Student: The target is DNA polymerase III subunit chi from Comamonas.

Target sequence: MTTSTTVAFHFNAPSKLAYACKLARKLQRMDIPLVVLGEPAMVAQLDEALWSFGGASQFLAHCRGDAAPQVLERSPTVLLSELADNLPHTRVLLNLGSEMPADVTRFERVIEVVSADDEQDRQQARVRWRAYAAMGYAIERRDLVMKSED

Starting minibinder sequence: MSEEEVERAIKRALKELEKMKKKAKNSPRGRKIANNFIKHINAAVKEGAPPEELIHIVETNFEIAMYNLKKAIKENKEEMKRLGISN

The two are predicted to dock like this:
């Protein structure tokens, strides 16, 4: 059986935090729910950044993983430090962390982000790339330093 | 749902947010959440958002905002207690 999950690696990110905020805004405009996975410190920073990201009319509704079940389900963006058995959304996963996400087949699309200036992050990302390739994913590459397409 | 019912829901939501903003005076995150959502409601009204969008804002987004706001206030009180600070 061929998997329906797609995997993309976005590398040379000047800021994983800024990337995550922009993706959350984009997906909320498209009514596509987002799960963001990262280490606790990154999740805390993203939580704070999302409340102030964008202009005066921007409100990026989101919650952390410890929210009540109905808040988790209704939040268009959910920030997690660990993927549990019961996921609030199964459309898009953004991995900001160093470790391979558990059981990625639960998502339609997985987006990996790799720092521009962190050699350890790049090495860890190479390990994750090889793991996805071994699973049979056709991995899309995107260099975030290149000019974005309109 | 009538235009007047939507307007009353907006007014109630804004009134509740202002009350919670006062409770969050010692919580920078709480004030940020409240201010951001108040601005969101006001912008949507000014731009003439359709009724179903306004309902979503004052019901669904409001629930998410209030949960996070109450959590921020609670966490701030716990942090101040841990540091030995009253209020």
């Amino acid at each position: 059986m061929t998997t329906s999950t797609t995997v993309a690696f976005h590398f040379n990110a000047p800021s994983k935090l800024a990337y995550a905020c922009k993706l959350a805004r984009k997906l909320q405009r498209m009514d596509i729910p987002l799960v963001v996975l990262g280490e606790p410190a990154m999740v805390a920073q993203l939580d704070e950044a999302l409340w102030s990201f964008g202009g005066a009319s921007q409100f990026l509704a989101h919650c952390r993983g410890d929210a009540a079940p109905q808040v988790l389900e209704r939040s268009p963006t959910v920030l997690l430090s660990e993927l549990a058995d019961n996921l609030p959304h199964t459309r898009v996963l953004l991995n900001l962390g160093s470790e391979m996400p558990a059981d990625v087949t639960r998502f339609e699309r997985v987006i990996e982000v790799v720092s521009a200036d962190d050699e350890q992050d790049r090495q860890q990302a190479r390990v994750r790339w090889r793991a996805y390739a071994a699973m049979g994913y056709a991995i899309e590459r995107r260099d975030l330093v290149m000019k974005s397409e309109d | 749902m009538s235009e007047e019912e939507v307007e009353r829901a907006i007014k109630r939501a804004l009134k509740e947010l202002e009350k919670m903003k006062k409770k969050a005076k010692n919580s920078p995150r709480g004030r940020k959440i409240a201010n951001n959502f108040i601005k969101h409601i006001n912008a949507a009204v000014k731009e003439g958002a359709p009724p179903e969008e306004l309902i979503h804002i004052v019901e669904t987004n409001f629930e998410i905002a209030m949960y996070n706001l109450k959590k921020a206030i609670k966490e701030n009180k716990e942090e101040m207690k841990r540091l030995g600070i009253s209020n």

Tutor: All structures and effects discussed here are computed predictions, and real binding may differ.

Student: Is binding to the target enhanced by the binder substitution p.Ala65Tyr?

Tutor: No, it is predicted to be greatly diminished. Ala65, in binder helix 3, rests against target Phe59. Tyrosine reaches target Trp51 as well, but binder Lys32 loses Trp51 and binder Phe37 loses Phe59, so the ring probably crowds its neighbours. The starting design remains the parent, the best design so far.

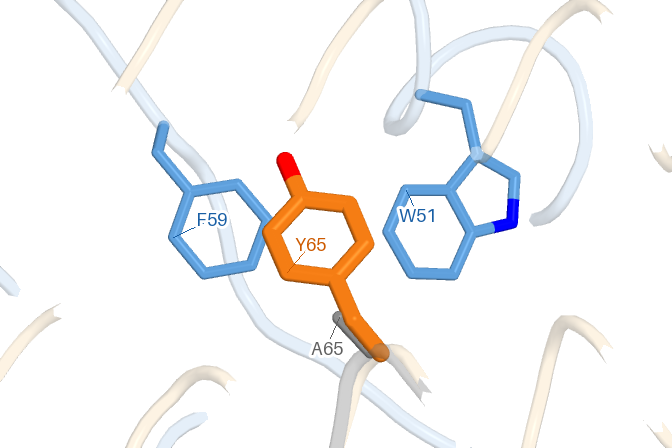
Binder p.Ala65Tyr, with the old side chain gray, the new one orange, and target Trp51 and Phe59 blue. Only one of the repeated predictions is pictured each time, with dashes for its possible hydrogen bonds; the discussion ignores those that don't recur across predictions.

Student: What is the expected outcome of p.Asn36Tyr with p.Lys71Tyr?

Tutor: Probably much diminished binding. In binder helix 2, position 36 trades a hydrogen bond to the target's Trp51 backbone for one to Gly55, and spreads over Trp51, Ala56 and Phe59. In helix 3, position 71 gives up its salt bridge with target Asp66 and hydrogen-bonds to Arg64 instead. Either substitution could be responsible.

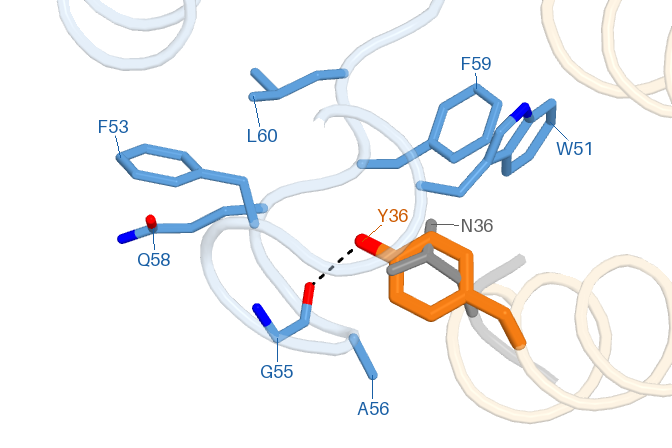
Binder p.Asn36Tyr beside target Trp51, Gly55, Ala56 and Phe59.

Student: Would p.Tyr67Phe bind more weakly than the parent, or more strongly?

Tutor: Probably neither; the predictions are roughly equal, and the parent stays. Both rings lie against target Ala67 and Val71, suggesting that the hydroxyl of this helix 3 residue is dispensable.

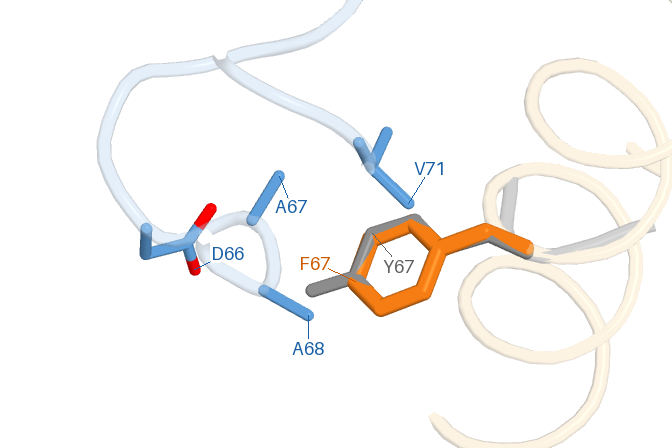
Binder p.Tyr67Phe beside target Ala67 and Val71.

Student: Does p.Phe37Leu enhance binding?

Tutor: Yes, predicted binding is enhanced, and this variant becomes the parent. Leucine in binder helix 2 touches target Phe59 just as phenylalanine does. Binder Ala43 loses target Ser57, and binder Glu63 loses its hydrogen bond to target Gln70, so the contacts do not explain the gain. A smaller hydrophobic side chain may simply fit better.

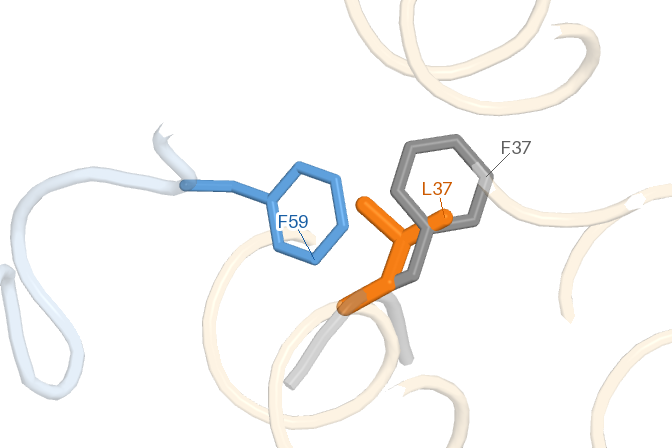
Binder p.Phe37Leu beside target Phe59.

Student: What should we expect from p.Leu37Met with p.Tyr67Glu?

Tutor: Diminished binding is expected, so Leu37 and Tyr67 stay. Binder Met37 still meets target Phe59, while binder Glu67 retains target Ala67 and Val71 and hydrogen-bonds to the Ala68 backbone. However, binder Ala65 loses Phe59. A carboxylate may suit that nonpolar patch less well than a ring, though this step cannot separate the substitutions.

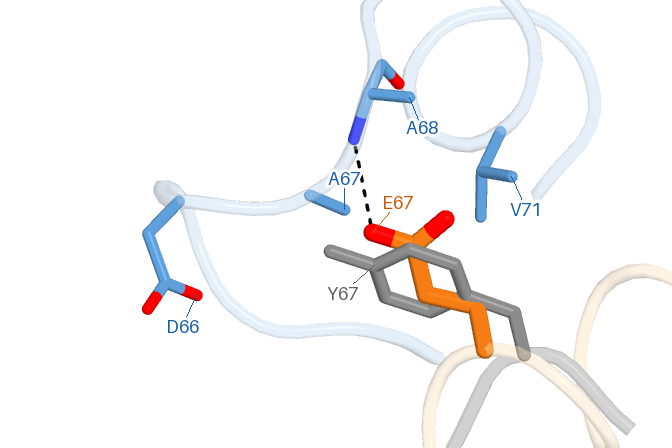
Binder p.Tyr67Glu beside target Ala67, Ala68 and Val71.

Student: Would p.Lys32Tyr with p.His40Met make binding weaker or stronger?

Tutor: Much weaker, by prediction. Both sit in binder helix 2. Tyr32 gains a hydrogen bond to target Ser52 but cannot keep lysine's salt bridge with Glu48. Met40 retains target Phe59 but loses histidine's contact with Gln58 and its hydrogen bond to the Ala56 backbone. Both polar losses plausibly matter.

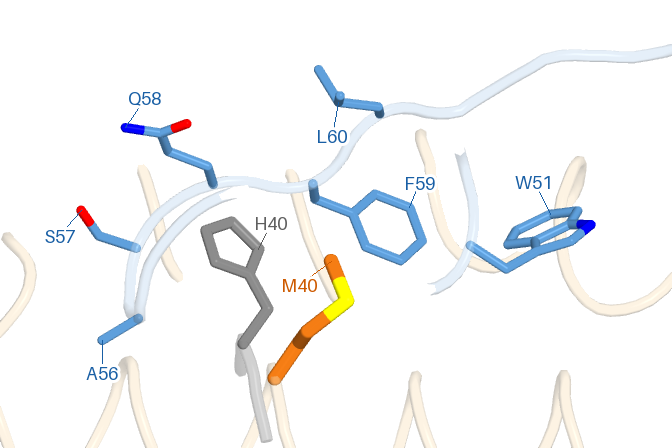
Binder p.His40Met beside target Ala56, Gln58 and Phe59.

Student: Is binding enhanced by p.Ile64Leu with p.Ala65Ser?

Tutor: No, modelled binding falls sharply. In binder helix 3, Ile64 nestles against target Ala61, His62 and Ser75. Leucine, which branches farther from the backbone, keeps Ser75 but shifts to Val71 and Arg74. Binder Ser65 only grazes target Trp51 and Phe59. Together they seem to loosen the nonpolar fit.

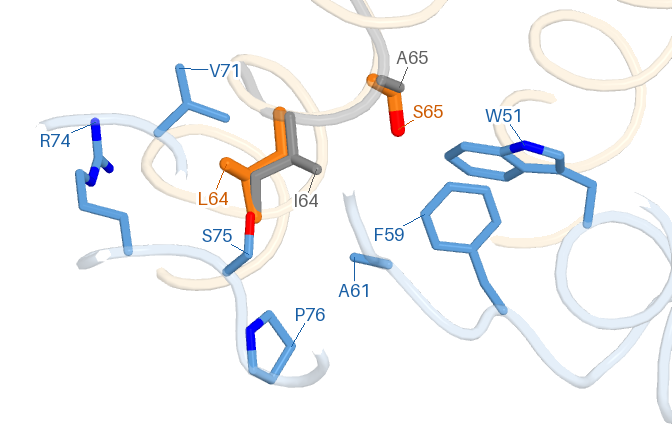
Binder p.Ile64Leu and p.Ala65Ser among target Trp51, Phe59, Ala61, Val71, Arg74 and Ser75.

Student: What is the expected outcome of p.Tyr67Ile?

Tutor: Probably greatly diminished binding. Isoleucine keeps target Val71 but misses Ala67, and binder Thr60 loses a hydrogen bond to target Arg74. Since phenylalanine is tolerated here, the reach and flat shape of a ring seem to matter beyond hydrophobicity alone.

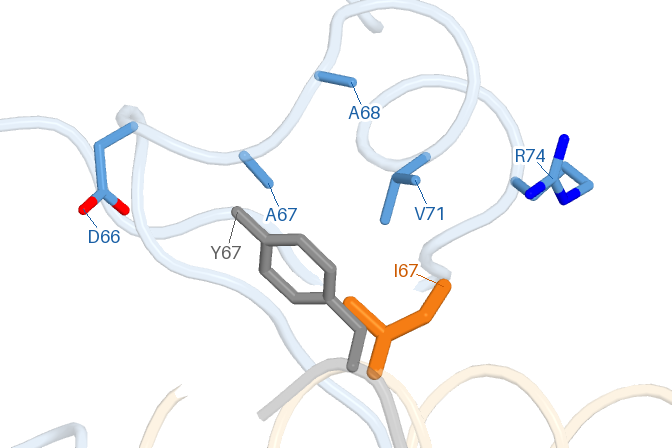
Binder p.Tyr67Ile beside target Ala67, Val71 and Arg74.

Student: Would p.Lys39Glu with p.Glu63Leu be weaker than the parent, or stronger?

Tutor: Roughly equal in predicted binding, so neither is kept. Position 39 in binder helix 2 touches target Ala56 with either charge. In helix 3, Leu63 loses the salt bridge to target Arg74 but lies against Arg74 and Gln70, which may compensate.

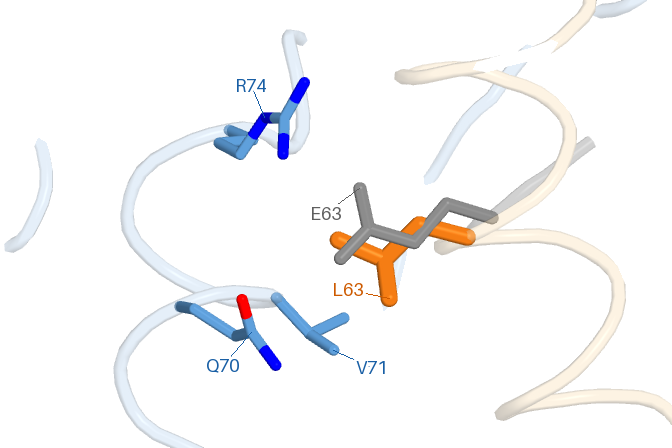
Binder p.Glu63Leu beside target Gln70, Val71 and Arg74.

Student: Does p.Arg29Asn with p.Ile64Leu enhance binding?

Tutor: No, it is predicted to diminish it. The short Asn29 in binder helix 2 loses arginine's salt bridge to target Glu48 and hardly reaches the surface. Binder Leu64 leaves target Ala61, His62 and Ser75 for Arg74. That echoes its earlier shift, though neither step tests leucine alone.

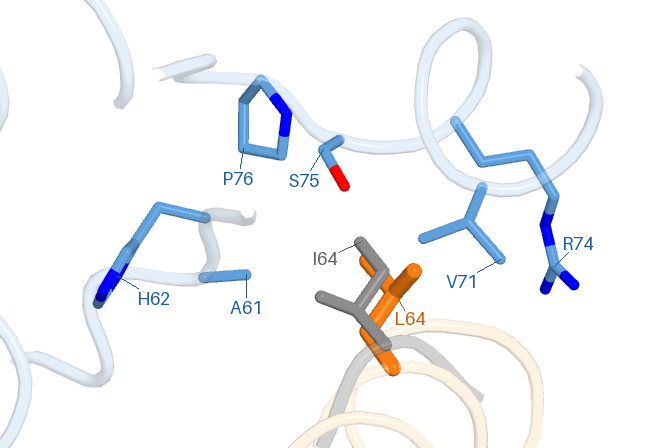
Binder p.Ile64Leu beside target Ala61, His62, Arg74 and Ser75.

Student: What is expected of p.Lys32Tyr by itself?

Tutor: Diminished binding is the prediction. Tyrosine still touches target Trp51 but loses Glu48 altogether, including the salt bridge and backbone hydrogen bond. Lysine probably suits this spot because its carbon chain can lie on the tryptophan while its charged tip meets the glutamate. The larger drop when p.His40Met is included suggests that binder His40 matters too.

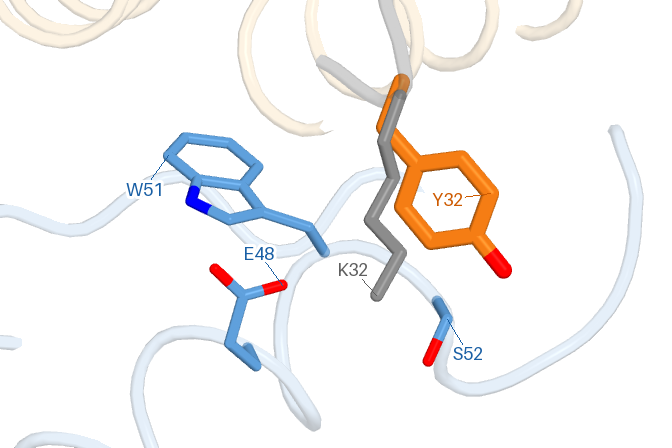
Binder p.Lys32Tyr beside target Glu48, Trp51 and Ser52.

Student: Would p.Ile33Phe with p.Tyr67Val bind more weakly or more strongly?

Tutor: Far more weakly, by prediction. The binder cannot be placed reliably, so its new contacts are unknown. In the parent, Ile33 in helix 2 leans on target Trp51. Phenylalanine might crowd that site, and valine might be too short to span target Ala67 and Val71, but both ideas are conjecture.

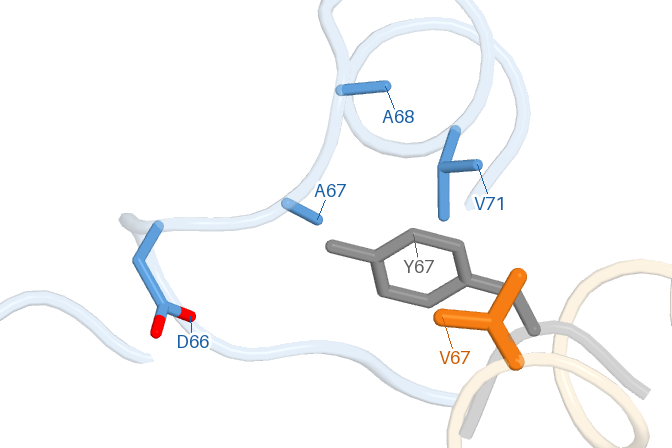
Binder p.Tyr67Val with target Asp66, Ala67, Ala68 and Val71.

Student: Is binding enhanced by p.His40Trp with p.Glu63Trp?

Tutor: No, computed binding is greatly diminished. Binder Trp40 covers target Ser57, Gln58 and Phe59 but lacks the hydrogen bond to Ala56. Binder Trp63 covers target Gln70, Val71 and Arg74 without the salt bridge, and binder Thr60 loses its hydrogen bond to Arg74. The added bulk apparently fails to make up for these polar interactions.

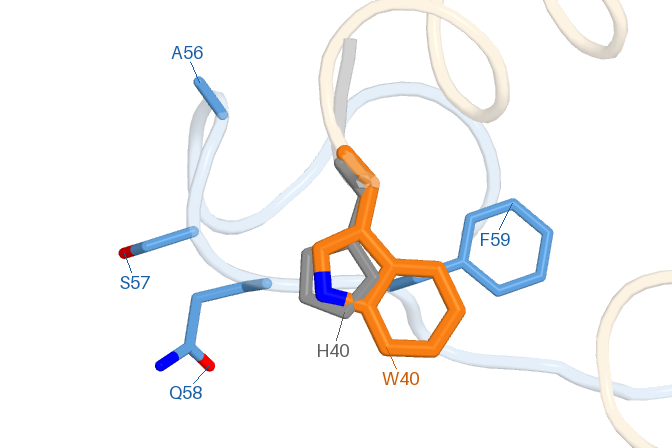
Binder p.His40Trp beside target Ala56, Ser57, Gln58 and Phe59.

Student: What is the expected outcome of p.Asn26His with p.Arg29Leu?

Tutor: Probably improved binding, and both join Leu37 in the new parent. Binder position 26 lies in a loop, with no lasting target contact before or after. Binder Leu29 replaces the salt bridge to target Glu48 with simple packing against that residue. The contacts offer no clear explanation, and neither substitution can take the credit alone.

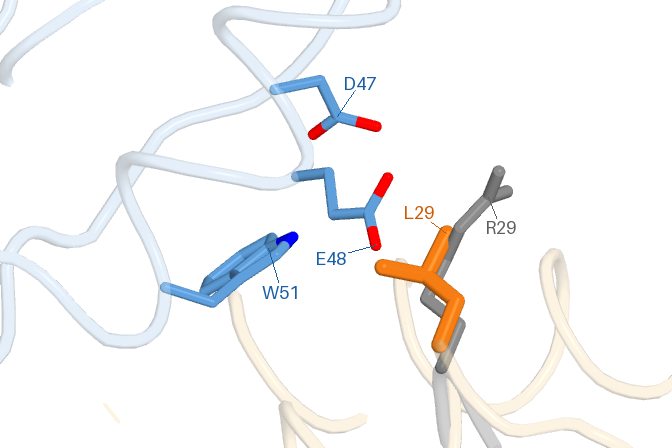
Binder p.Arg29Leu beside target Asp47, Glu48 and Trp51.

Student: Would p.Tyr67Leu with p.Lys71Tyr be weaker than this parent, or stronger?

Tutor: Much weaker is the prediction, with no trustworthy arrangement of the complex. In the parent, Tyr67 touches target Ala67 and Val71 and hydrogen-bonds to the Ala68 backbone, while binder Lys71 pairs with target Asp66. Replacing both may release this end of helix 3.

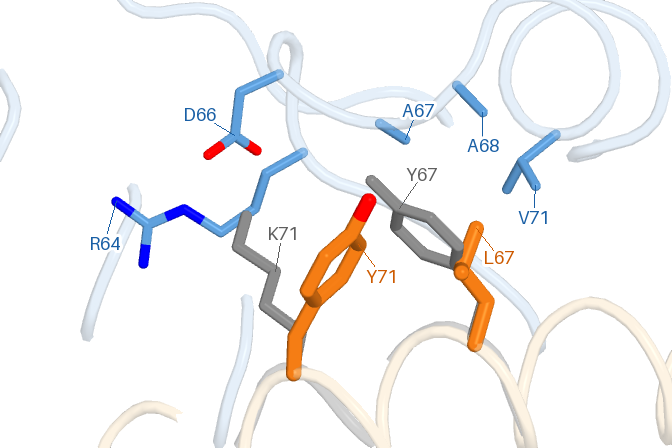
Binder p.Tyr67Leu and p.Lys71Tyr with target Arg64, Asp66, Ala67 and Val71.

Student: Does p.Asn61Tyr enhance binding?

Tutor: No, predicted binding is essentially unaltered, and the parent stays. This helix 3 position keeps target Phe59 and adds contact with Ala61 and a hydrogen bond to Gln28. Meanwhile, binder Glu63 no longer lies snugly against target Arg74. There seems to be room for a ring, without net benefit.

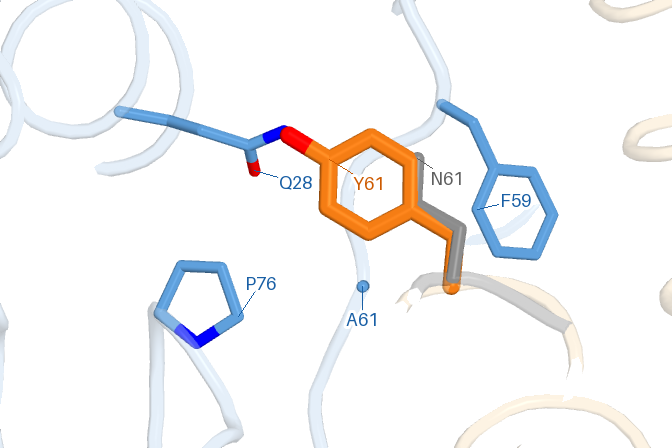
Binder p.Asn61Tyr beside target Gln28, Phe59 and Ala61.

Student: What should we expect from p.Ala43Ser with p.Glu63Leu?

Tutor: Binding is expected to be about unchanged, and neither is carried forward. Ser43 in binder helix 2 touches target Ala56 as alanine does. Binder Leu63 exchanges target Arg74 for Val71, again suggesting that this salt bridge is replaceable.

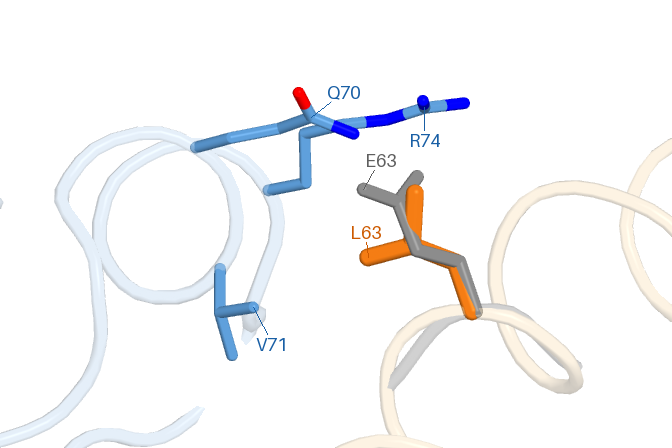
Binder p.Glu63Leu beside target Gln70, Val71 and Arg74.

Student: Would p.Lys39Gln with p.Tyr67Met make binding weaker or stronger?

Tutor: Weaker, the predictions suggest. Binder Gln39 keeps target Ala56, while binder Met67 keeps target Val71 but loses Ala67 and the hydrogen bond to Ala68. Binder Asn36 and His40 also change their hydrogen bonding to the target backbone. Given p.Tyr67Ile, the missing ring is the likelier cause, though it is not isolated here.

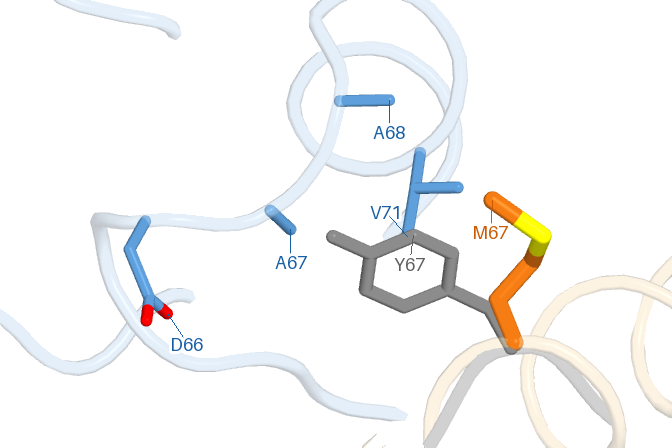
Binder p.Tyr67Met beside target Ala67, Ala68 and Val71.

Student: Is binding enhanced by p.Glu59Gln?

Tutor: No, modelled binding is essentially unaltered, so the parent stays. This position in binder helix 3 makes no consistent target contact with either side chain, which probably explains why its charge matters little.

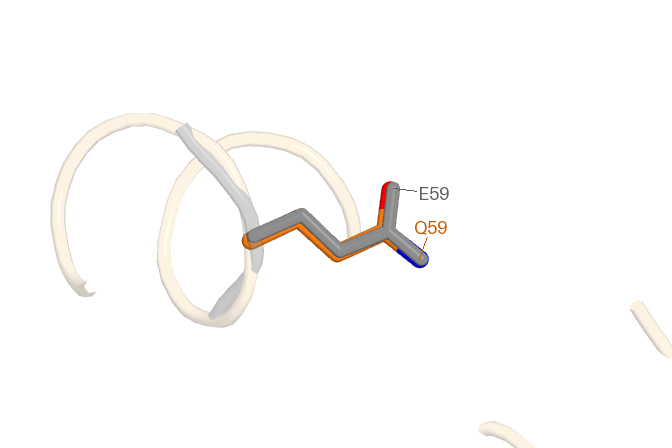
Binder p.Glu59Gln, with no target residue near enough to draw.

Student: Which design is best overall?

Tutor: The one carrying p.Asn26His, p.Arg29Leu and p.Phe37Leu. It is predicted to bind far better than the starting design, and its interface is modelled with confidence.

Its sequence: MSEEEVERAIKRALKELEKMKKKAKHSPLGRKIANNLIKHINAAVKEGAPPEELIHIVETNFEIAMYNLKKAIKENKEEMKRLGISN

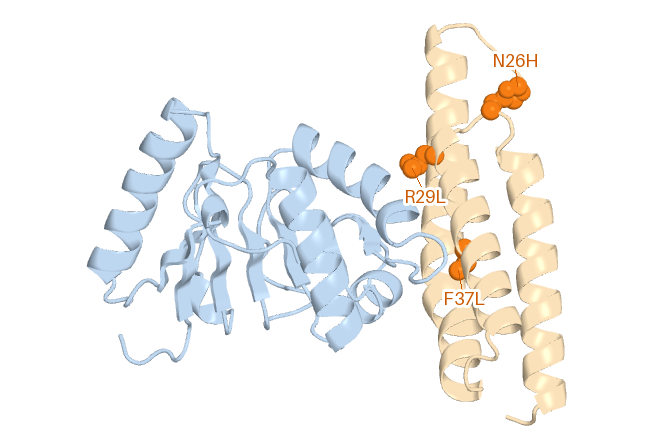
The final complex, with the target pale blue, the binder pale orange, and the side chains that differ from the start as orange spheres.

Student: What does this target want from a binder?

Tutor: The predictions favor two helices fitted closely around target Trp51 and Phe59. Binder Lys32, Ile33, Asn36 and Asn68 meet the tryptophan, with Asn68 also hydrogen-bonding to the target's His62 backbone. Beside the phenylalanine, modest nonpolar side chains do best: leucine at binder position 37 and alanine at 65, where tyrosine is costly.

Along helix 3, they favor an aromatic ring at binder position 67, spanning target Ala67 and Val71, and probably isoleucine at 64, against target Ala61 and His62. Among polar contacts, binder Lys32 with target Glu48 has the clearest support. Binder His40 with the target's Ala56 backbone and binder Lys71 with target Asp66 also look worth keeping, though that evidence comes from paired substitutions. Binder His26 and Leu29 are likewise supported only as a pair.

Binder positions 39, 43, 59, 61 and 63 tolerate some change. The predictions argue against crowding position 65, removing the ring at 67, or trading the polar side chains at 32, 36, 40 and 71 for bulky aromatics, even when these touch more of the target.